Antibody replacements at the surface of a eucalyptus B3 domain

The surface this antibody covers is a set of beta strands, the loop that turns between two of them, and nearby stretches of helix. It offers exposed backbone for hydrogen bonding, hydrophobic side chains and positively charged lysines. It belongs to a TF-B3 domain-containing protein from Eucalyptus grandis.

The target sequence is: MDEERARRVKSSEGANVVVWDADTRSEHRLVFAYWGLSGSYVLKGCWTKEFVQRRGLAEGDEIGIHWDPIVSKFDFSFLHKAN

The starting antibody Fv is: VH: QVQLVQSGAEVKKPGSSVKVSCKASGGTSSNYKIGWVRQAPGQGLEWVGSVVPIYGTANYARKFQGRVTITADKSSNIAYMELTSLRFEDTAVYYCARLPYGLIKLDDDDEDELEMVWGQGTTVTVSS VL: QSALTQPPSASGSPGQSVTISCTGTYNDILDGEQVSWYQQHAGKVPKLMIFEDSKRPSGVPDRFSGSKSGNTASLTVSGLQAEDEADYYCSSFDETQKINVFGGGTKLTVL

Co-folded model of the target and the binder:
């Protein structure tokens, strides 16, 4: 993540990011933000609509999310269904 | 909503240890951090350390490193702060606080309503 | 020595504005970091007044405002009221310790 994006992540608005869903080959826009109150990072915005509802995710399902610095995107993977 | 209830007041001798508990009730989120803050009589607020109960990860302010241990039992929703080798200057009110902790947040709203809850405080008196 | 420096006291008359500063002492701790502000009345638990530099939690009056420029943050209390008399603390996350830190606190007196 470049310096400009890193600075925006720590701003009050957070940074717009692209999350790539390799399984469906689609891009989804979320907000990556910093919570300085706890010193932690969060992906927020339309997570429920863009992933939970779209992919049918349920409690106990395993997913992977990682940052790809080459293309400057997060990658989403569905790993394991809880059933 | 979420309430934090701390264990009762303690009177301890120098060189001993104290363990303060902080029980969370009324909450449903598993993604939070428990921070510990103290305030000596007539003095300011001071962060002691924190724990993320779901991971067990604890961090301590440099001043307390080596004397403090902060743990959590996520099955009971109780966090603990243990301070050893007590000194007179450790006399203070010790607060726990619940802080929002990120990973992936459900997207109900882009408003950043952060919930922060404080325990009632536990007075620890170090006296000979 | 606190990592965040605040004036020990501030004062104003009812209806005036007062500004409390918070400056990083080491490592430019506030530059590129978020600041929060806490109010504490005597004998009470602290209350979060400002987070993420300038945001107010629900229930905090809009006469409390926060800003940050570089390594200095500011809390401004406008339309000062007697109930605003309290201690005020800034706080931020310290990446080197992986824990938050407080400023030394400012006692606000309403004259």
């Amino acid at each position: 993540m470049d310096e400009e994006r890193a600075r925006r992540v720590k701003s009050s608005e957070g940074a717009n990011v692209v999350v790539w869903d390799a399984d469906t080959r689609s891009e989804h826009r979320l907000v990556f933000a910093y919570w300085g109150l706890s010193g932690s990072y969060v992906l927020k915005g339309c997570w429920t609509k863009e992933f939970v509802q779209r992919r049918g995710l349920a409690e106990g399902d395993e997913i992977g999310i990682h940052w790809d610095p080459i293309v400057s995107k997060f990658d989403f993977s569905f790993l394991h269904k809880a059933n | 909503q979420v309430q934090l209830v701390q264990s009762g007041a303690e009177v301890k001798k120098p060189g001993s240890s104290v363990k303060v508990s902080c029980k969370a009730s009324g909450g449903t989120s598993s993604n939070y951090k428990i921070g510990w803050v103290r305030q000596a009589p007539g003095q300011g607020l001071e962060w002691v350390g924190s724990v993320v109960p779901i991971y067990g990860t604890a961090n301590y302010a440099r001043k307390f490193q080596g004397r403090v241990t902060i743990t959590a039992d996520k099955s009971s929703n109780i966090a603990y702060m243990e301070l050893t080798s007590l000194r007179f200057e450790d006399t203070a009110v010790y607060y726990c606080a619940r802080l929002p902790y990120g990973l992936i947040k459900l997207d109900d709203d882009d408003e950043d309503e952060l919930e922060m809850v404080w325990g009632q405080g536990t007075t620890v008196t170090v006296s000979s | 020595q606190s990592a965040l420096t605040q004036p020990p006291s501030a004062s104003g008359s009812p209806g005036q504005s007062v500004t409390i500063s918070c400056t990083g002492t080491y490592n430019d701790i506030l530059d590129g970091e978020q600041v929060s502000w806490y109010q504490q009345h005597a004998g009470k638990v602290p209350k979060l007044m400002i987070f993420e530099d300038s945001k107010r939690p629900s229930g905090v009056p809009d006469r409390f405002s926060g800003s940050k420029s570089g390594n200095t943050a500011s809390l401004t209390v406008s339309g000062l009221q007697a109930e605003d008399e309290a201690d005020y603390y800034c706080s931020s996350f310290d990446e080197t310790q992986k824990i938050n830190v407080f400023g030394g606190g400012t006692k606000l007196t309403v004259l």

Every structure and every effect on binding here comes from a model that predicts the complex and judges its interface, not from measurement. Heavy-chain residues carry the prefix H:, light-chain residues L:, and target residues no prefix. Numbering runs sequentially along each chain.

At the start, the long CDR-H3 loop pairs its backbone with target Y41 and L43, while both antibody chains gather around the turn from W35 to G39. Each trial is made on the best design so far and compared with it, and only improvements are carried forward.

What happens when H:G102L puts a leucine into CDR-H3? Predicted affinity falls. The glycine's backbone hydrogen-bonds to S40, whereas the leucine variant cannot be placed on the target with confidence. This spot may need glycine's small size or its unusual backbone freedom.

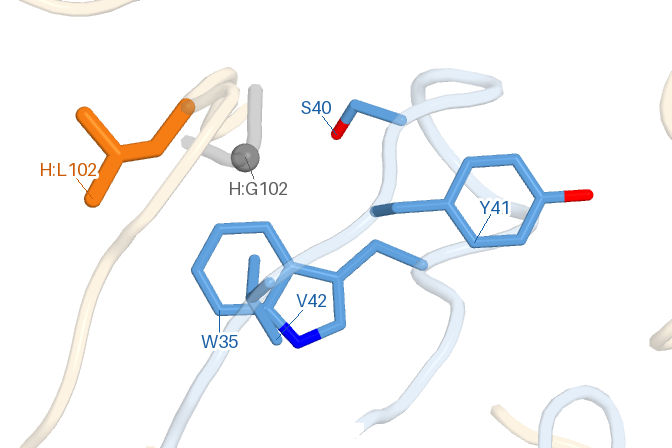
H:G102L is shown near W35, S40, Y41 and V42, with the old side chain gray, the new one orange and target residues blue. The close-ups each come from a single predicted structure, whose polar contacts are dashed; the discussion ignores those that don't recur across predictions.

How does L:F93V, in CDR-L3, fare? It is predicted to be deleterious. The phenylalanine rests against S38 and G39, and with valine the model finds no reliable binding arrangement. A short, branched side chain probably cannot cover the turn as a flat ring does.

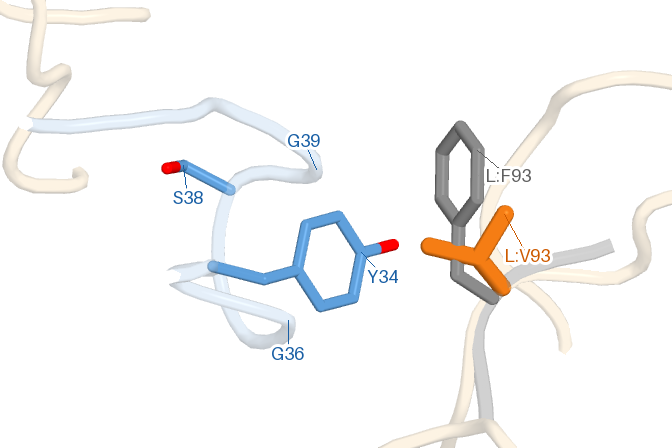
L:F93V is shown with target Y34, G36, S38 and G39.

What does the CDR-H3 replacement H:L114S do? It is predicted to be neutral. Leucine lies against W35 and L37, while serine makes no lasting contact. That hydrophobic contact appears dispensable in the starting design.

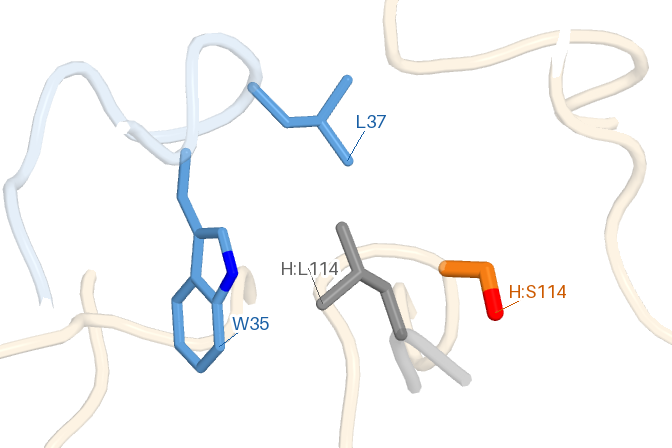
H:L114S is shown beside target W35 and L37.

What follows when CDR-L1 takes L:E33Y and L:Q34W together? The design is less likely to bind, by the model. Originally L:E33 forms a salt bridge with K10 and a hydrogen bond with Y34, and L:Q34 bonds to the backbone of K10, Y34 and G36. The variant has no dependable modelled complex. Bulky rings may disrupt this polar network, though neither replacement can be blamed alone.

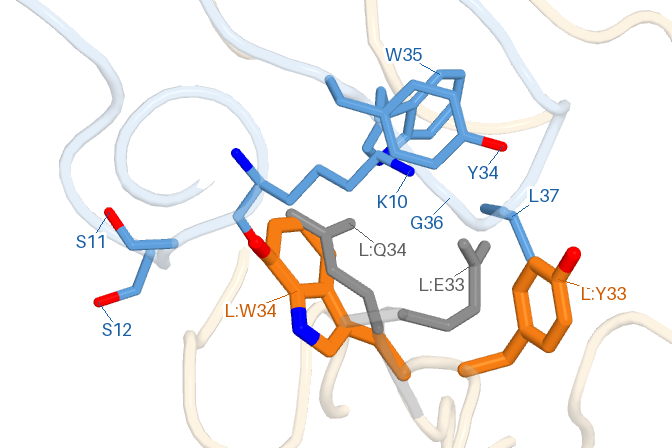
L:E33Y and L:Q34W are shown with target K10 to S12 and Y34 to L37.

Does lengthening an acidic CDR-H3 side chain with H:D112E matter? Predicted affinity stays about level. Glutamate makes the same salt bridge with K44 as aspartate, presumably because the flexible lysine accommodates either length.

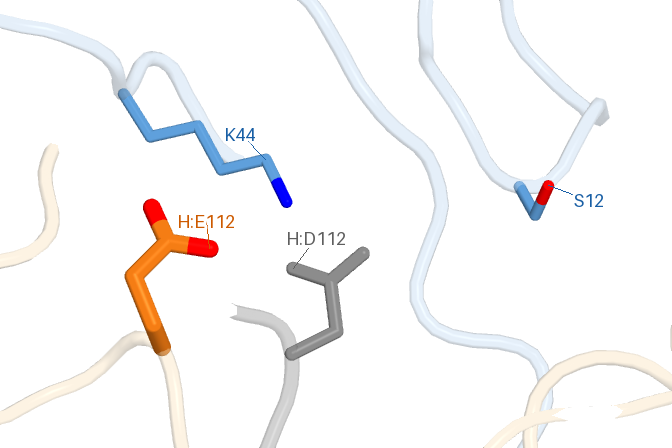
H:D112E is shown near target S12 and K44.

What comes of pairing H:L103I in CDR-H3 with L:F93Y? The pair is predicted to be tolerated, without gain. H:I103 keeps the backbone pairing with L43 but loses that with Y41, and L:Y93 covers G39 but no longer S38. Set beside the valine result, this suggests that a ring suits L:93.

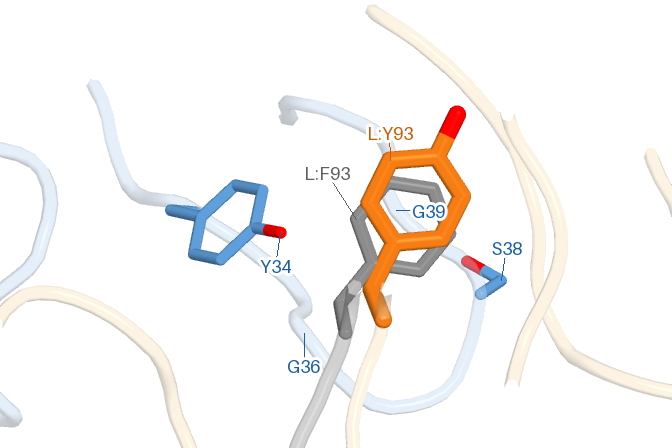
L:F93Y is shown with target Y34, G36, S38 and G39.

How do H:L106A and H:D110F in CDR-H3 combine with L:F93H? The design is about as likely to bind as before, by the model. H:106 only grazes W47 and T48 with either side chain, and H:110 gives up a faint contact with G45. Histidine, another flat ring, stays against G39, while the backbone of L:G32 gains a hydrogen bond to K10.

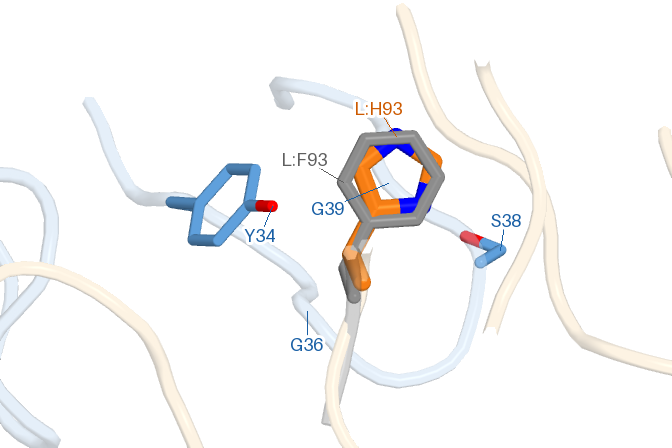
L:F93H is shown with target Y34, G36, S38 and G39.

What is the effect of H:L103D with H:D107Y, both in CDR-H3? Together they are predicted to be neutral. H:D103 retains backbone pairing only with Y41. H:107 trades its hydrogen bonds to T48 for packing against W35 and K44 and backbone pairing with L43 and G45. Meanwhile H:D108 bonds to T48, and H:L106 reaches W47 and I65. The loop seems to rearrange so that gains offset losses.

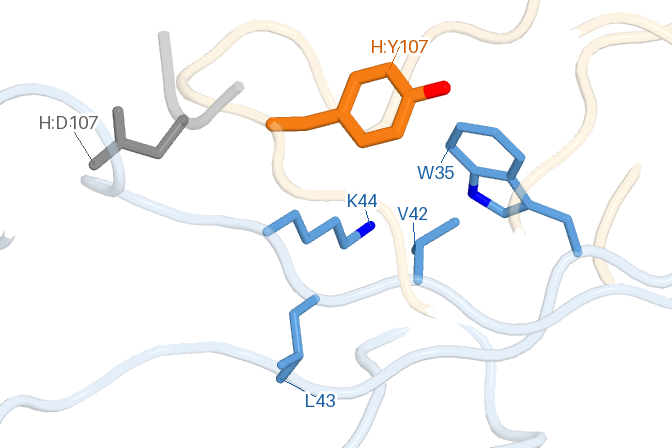
H:D107Y is shown near target W35 and V42 to K44, with the old binder laid onto the new pose.

And what does H:L103I do on its own? Predicted affinity hardly moves. This time backbone pairing persists with Y41 and lapses with L43. Since the position works through its backbone here, the exact side chain may matter little.

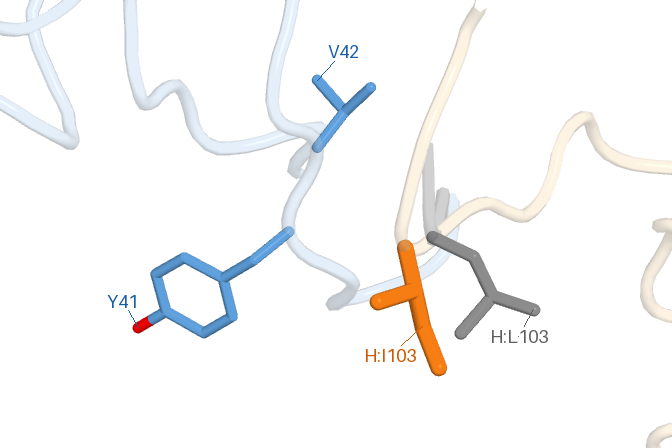
H:L103I is shown beside target Y41 and V42.

What if CDR-H3 receives H:L99P and H:L103N? The result is expected to be a weaker binder. The leucines supply packing against L37 and backbone pairing with Y41 and L43, respectively, and the variant yields no trustworthy placement. Proline's rigid backbone is a plausible cause, given that H:103 accepts other residues, but it is not tested alone.

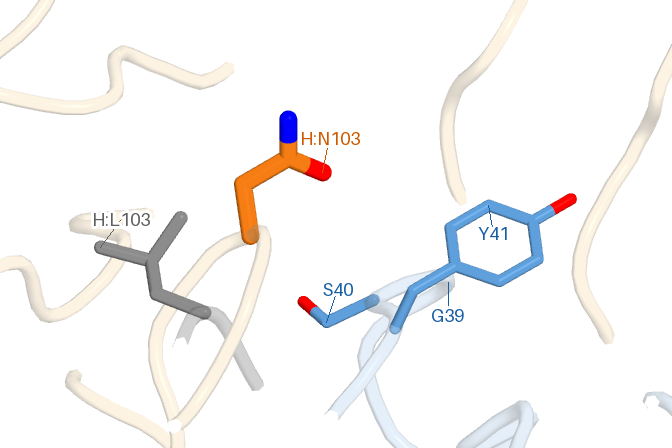
H:L103N is shown with target G39, S40 and Y41.

How does the design respond to H:L114I? The replacement is predicted to be tolerated, and the starting design remains the best so far. Isoleucine holds on to L37 but lets go of W35, and the salt bridge between L:E33 and K10 disappears. Neither lost contact seems essential in this setting.

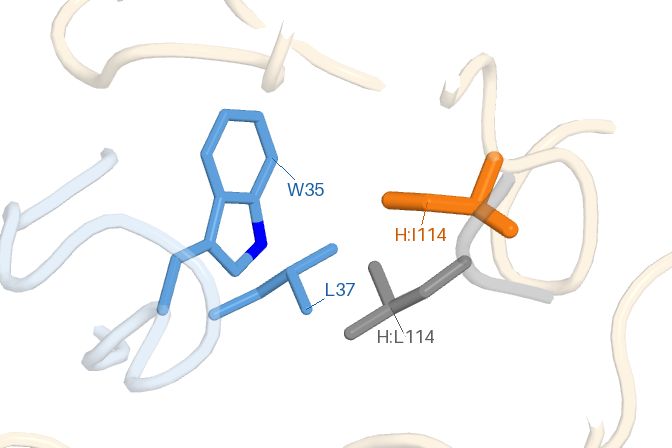
H:L114I is shown beside target W35 and L37.

What results from H:S30R in CDR-H1 with H:K105A and H:D108W in CDR-H3? Predicted affinity rises, and all three are carried forward. H:30 has no stable target contact before or after. H:105 leaves W35 and its backbone pairing with L43 to sit against W47. H:108, previously unengaged, now packs against V31, K44 and G45 and pairs with the backbone of G45.

Nearby, H:G102 switches from S40 to the backbone of Y41, and H:L103 settles against L43 and I65, while H:Y101 loosens from S40 and L:K55 loses its bond to S12. The loop appears to slide along the target strand into a better hydrophobic fit, although no single replacement can take the credit.

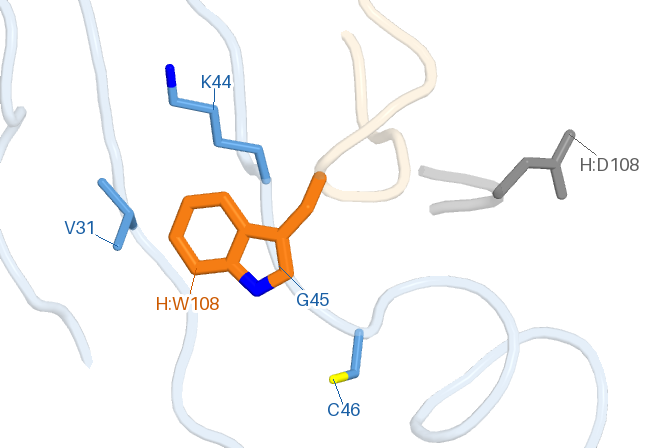
H:D108W is shown with target V31 and K44 to C46, with the old binder laid onto the new pose.

On this new background, what does H:L114A do? It is predicted to be damaging. Leucine packs against W35, whereas alanine merely brushes L37. H:G102 returns from Y41 to S40 and H:L103 loses F32 and Y41, though H:I104 gains I65. Since serine is tolerated in the starting design, the leucine may matter specifically for supporting the rearranged loop.

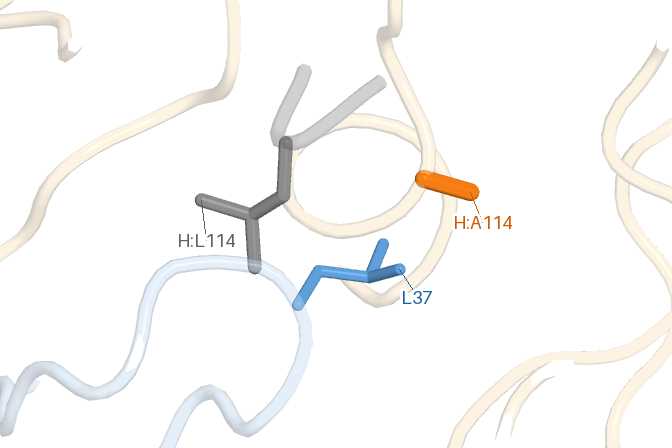
H:L114A is shown near target L37, with the old binder laid onto the new pose.

How do the neighboring CDR-H3 replacements H:I104S and H:A105V turn out? By the model, this variant is less likely to bind. Valine adds L43 to alanine's contact with W47, but H:104 loses its backbone pairing with Y41, keeping that with L43. H:L103 also comes away from F32, Y41 and V42. The local gain apparently fails to cover these losses, which could stem from either replacement.

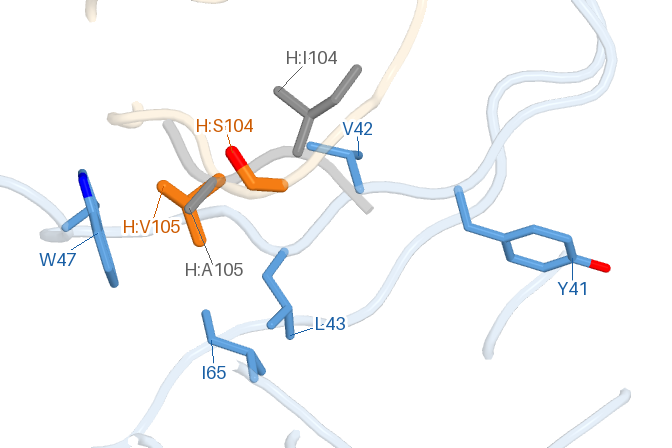
H:I104S and H:A105V are shown with target Y41 to L43, W47 and I65.

Where does H:Y101L, also in CDR-H3, lead? Predicted affinity falls. Leucine packs against S40, which tyrosine only skims, yet H:G102 swaps its pairing with Y41 for a bond to S40, and H:L103 loses F32 and Y41. Closer contact at one position may pull its neighbors out of place.

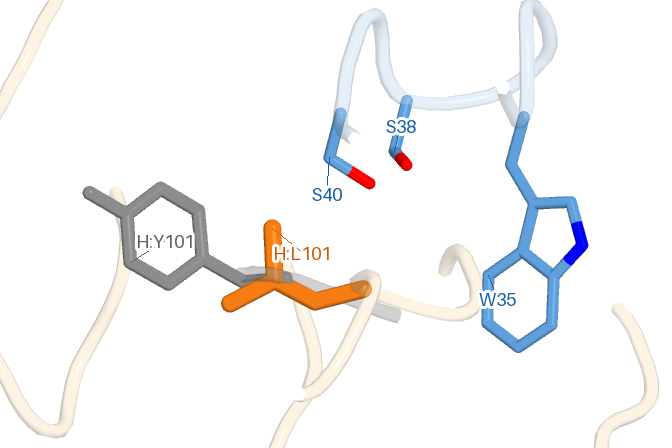
H:Y101L is shown near target W35, S38 and S40, with the old binder laid onto the new pose.

What about the framework replacement L:F51R? It is predicted to be beneficial and joins the best design so far. Phenylalanine lies against W35, which arginine scarcely reaches. H:L99 now packs against W35 and H:G102 regains its bond to S40, while packing against V42, G36 and S38 thins elsewhere. The heavy chain may gain room to settle, but these mixed changes do not clearly explain the result.

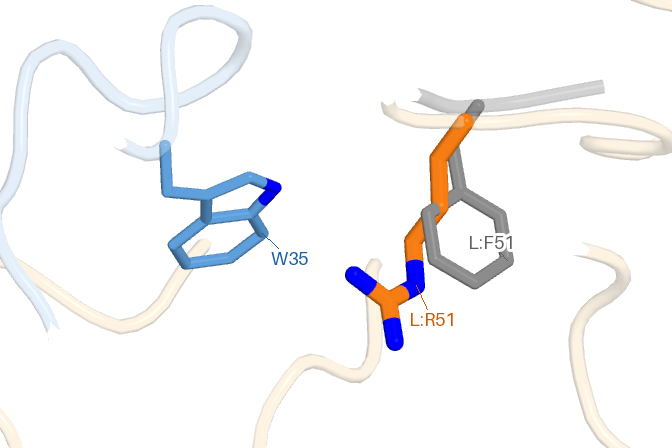
L:F51R is shown beside target W35.

What happens with H:L99F, H:Y101N and H:L103Y together? The design is expected to be a far weaker binder. H:F99 keeps L37 and S38 but loses W35, and H:101 remains marginal. Where H:L103 nestles among F32, Y41, L43 and I65, tyrosine makes only glancing contacts, and both H:G102 and H:I104 lose backbone pairing with Y41. Tyrosine may be too large for that hydrophobic patch, although the trial does not isolate it.

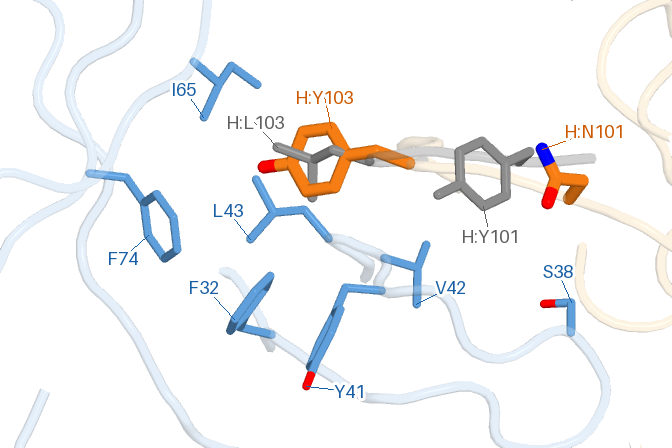
H:L103Y and H:Y101N are shown with target residues including F32, S38, Y41, L43 and I65.

How does H:L106I in CDR-H3 fare alongside L:S36D in CDR-L1? The pair is predicted to be advantageous and is kept. Isoleucine preserves leucine's contact with V42 and its backbone pairing with L43 and G45, and adds packing against K44. Aspartate rests against L37, which serine only brushes, while L:N100 loses its bond to the L37 backbone. Isoleucine's preference for strand conformations may help, but the two contributions cannot be separated.

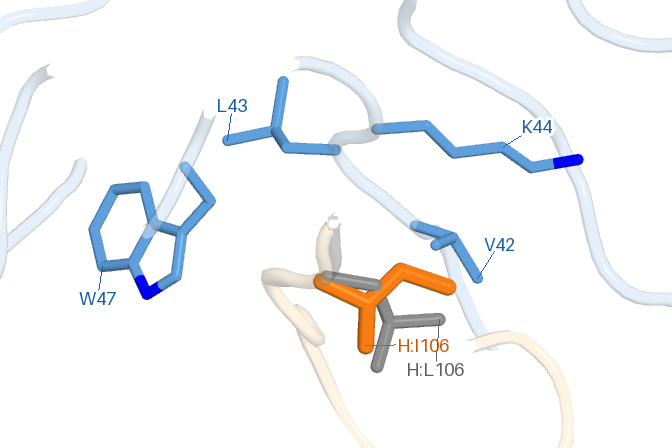
H:L106I is shown with target V42, L43, K44 and W47.

The best design overall carries H:S30R, H:K105A, H:L106I, H:D108W, L:S36D and L:F51R. It is predicted to be a far stronger binder than the start, with moderate confidence in its modelled interface.

Its sequence is: VH: QVQLVQSGAEVKKPGSSVKVSCKASGGTSRNYKIGWVRQAPGQGLEWVGSVVPIYGTANYARKFQGRVTITADKSSNIAYMELTSLRFEDTAVYYCARLPYGLIAIDWDDEDELEMVWGQGTTVTVSS VL: QSALTQPPSASGSPGQSVTISCTGTYNDILDGEQVDWYQQHAGKVPKLMIREDSKRPSGVPDRFSGSKSGNTASLTVSGLQAEDEADYYCSSFDETQKINVFGGGTKLTVL

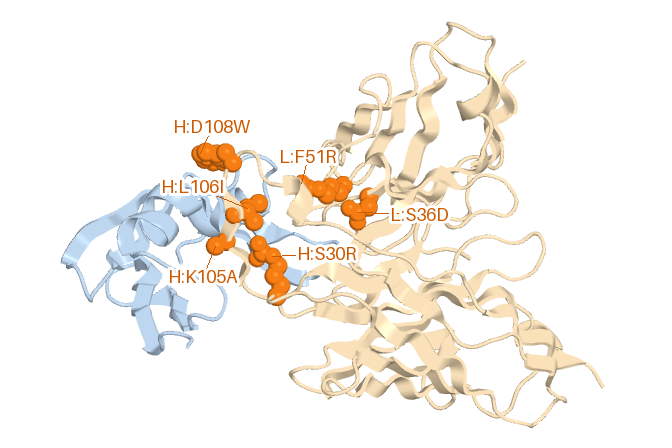
The final complex is shown with the target pale blue, the binder pale orange and side chains that differ from the start as orange spheres.

The predictions favor a CDR-H3 that runs alongside the target strand, with H:G102, H:I104, H:I106 and H:W108 pairing with backbone at Y41, L43 and G45. In the favored arrangement, glycine occupies H:102, leucine at H:103 meets the patch of F32, Y41, L43 and I65, and a small alanine at H:105 sits against W47. Aspartate at H:107 bonds to T48, and a large aromatic at H:108 covers V31 and K44, though several of these choices are tested only in combination.

Around the target's turn, the predictions favor leucines at H:99 and H:114 against W35, a polar L:Q34 bonding to backbone, a ring at L:93, and arginine over phenylalanine at L:51. They disfavor bulk at H:102, paired aromatics at L:33 and L:34, and trimming H:114 once the loop has shifted. Replacements that add a local contact while dislodging H:L103 and the backbone pairing with Y41 are also predicted to weaken binding.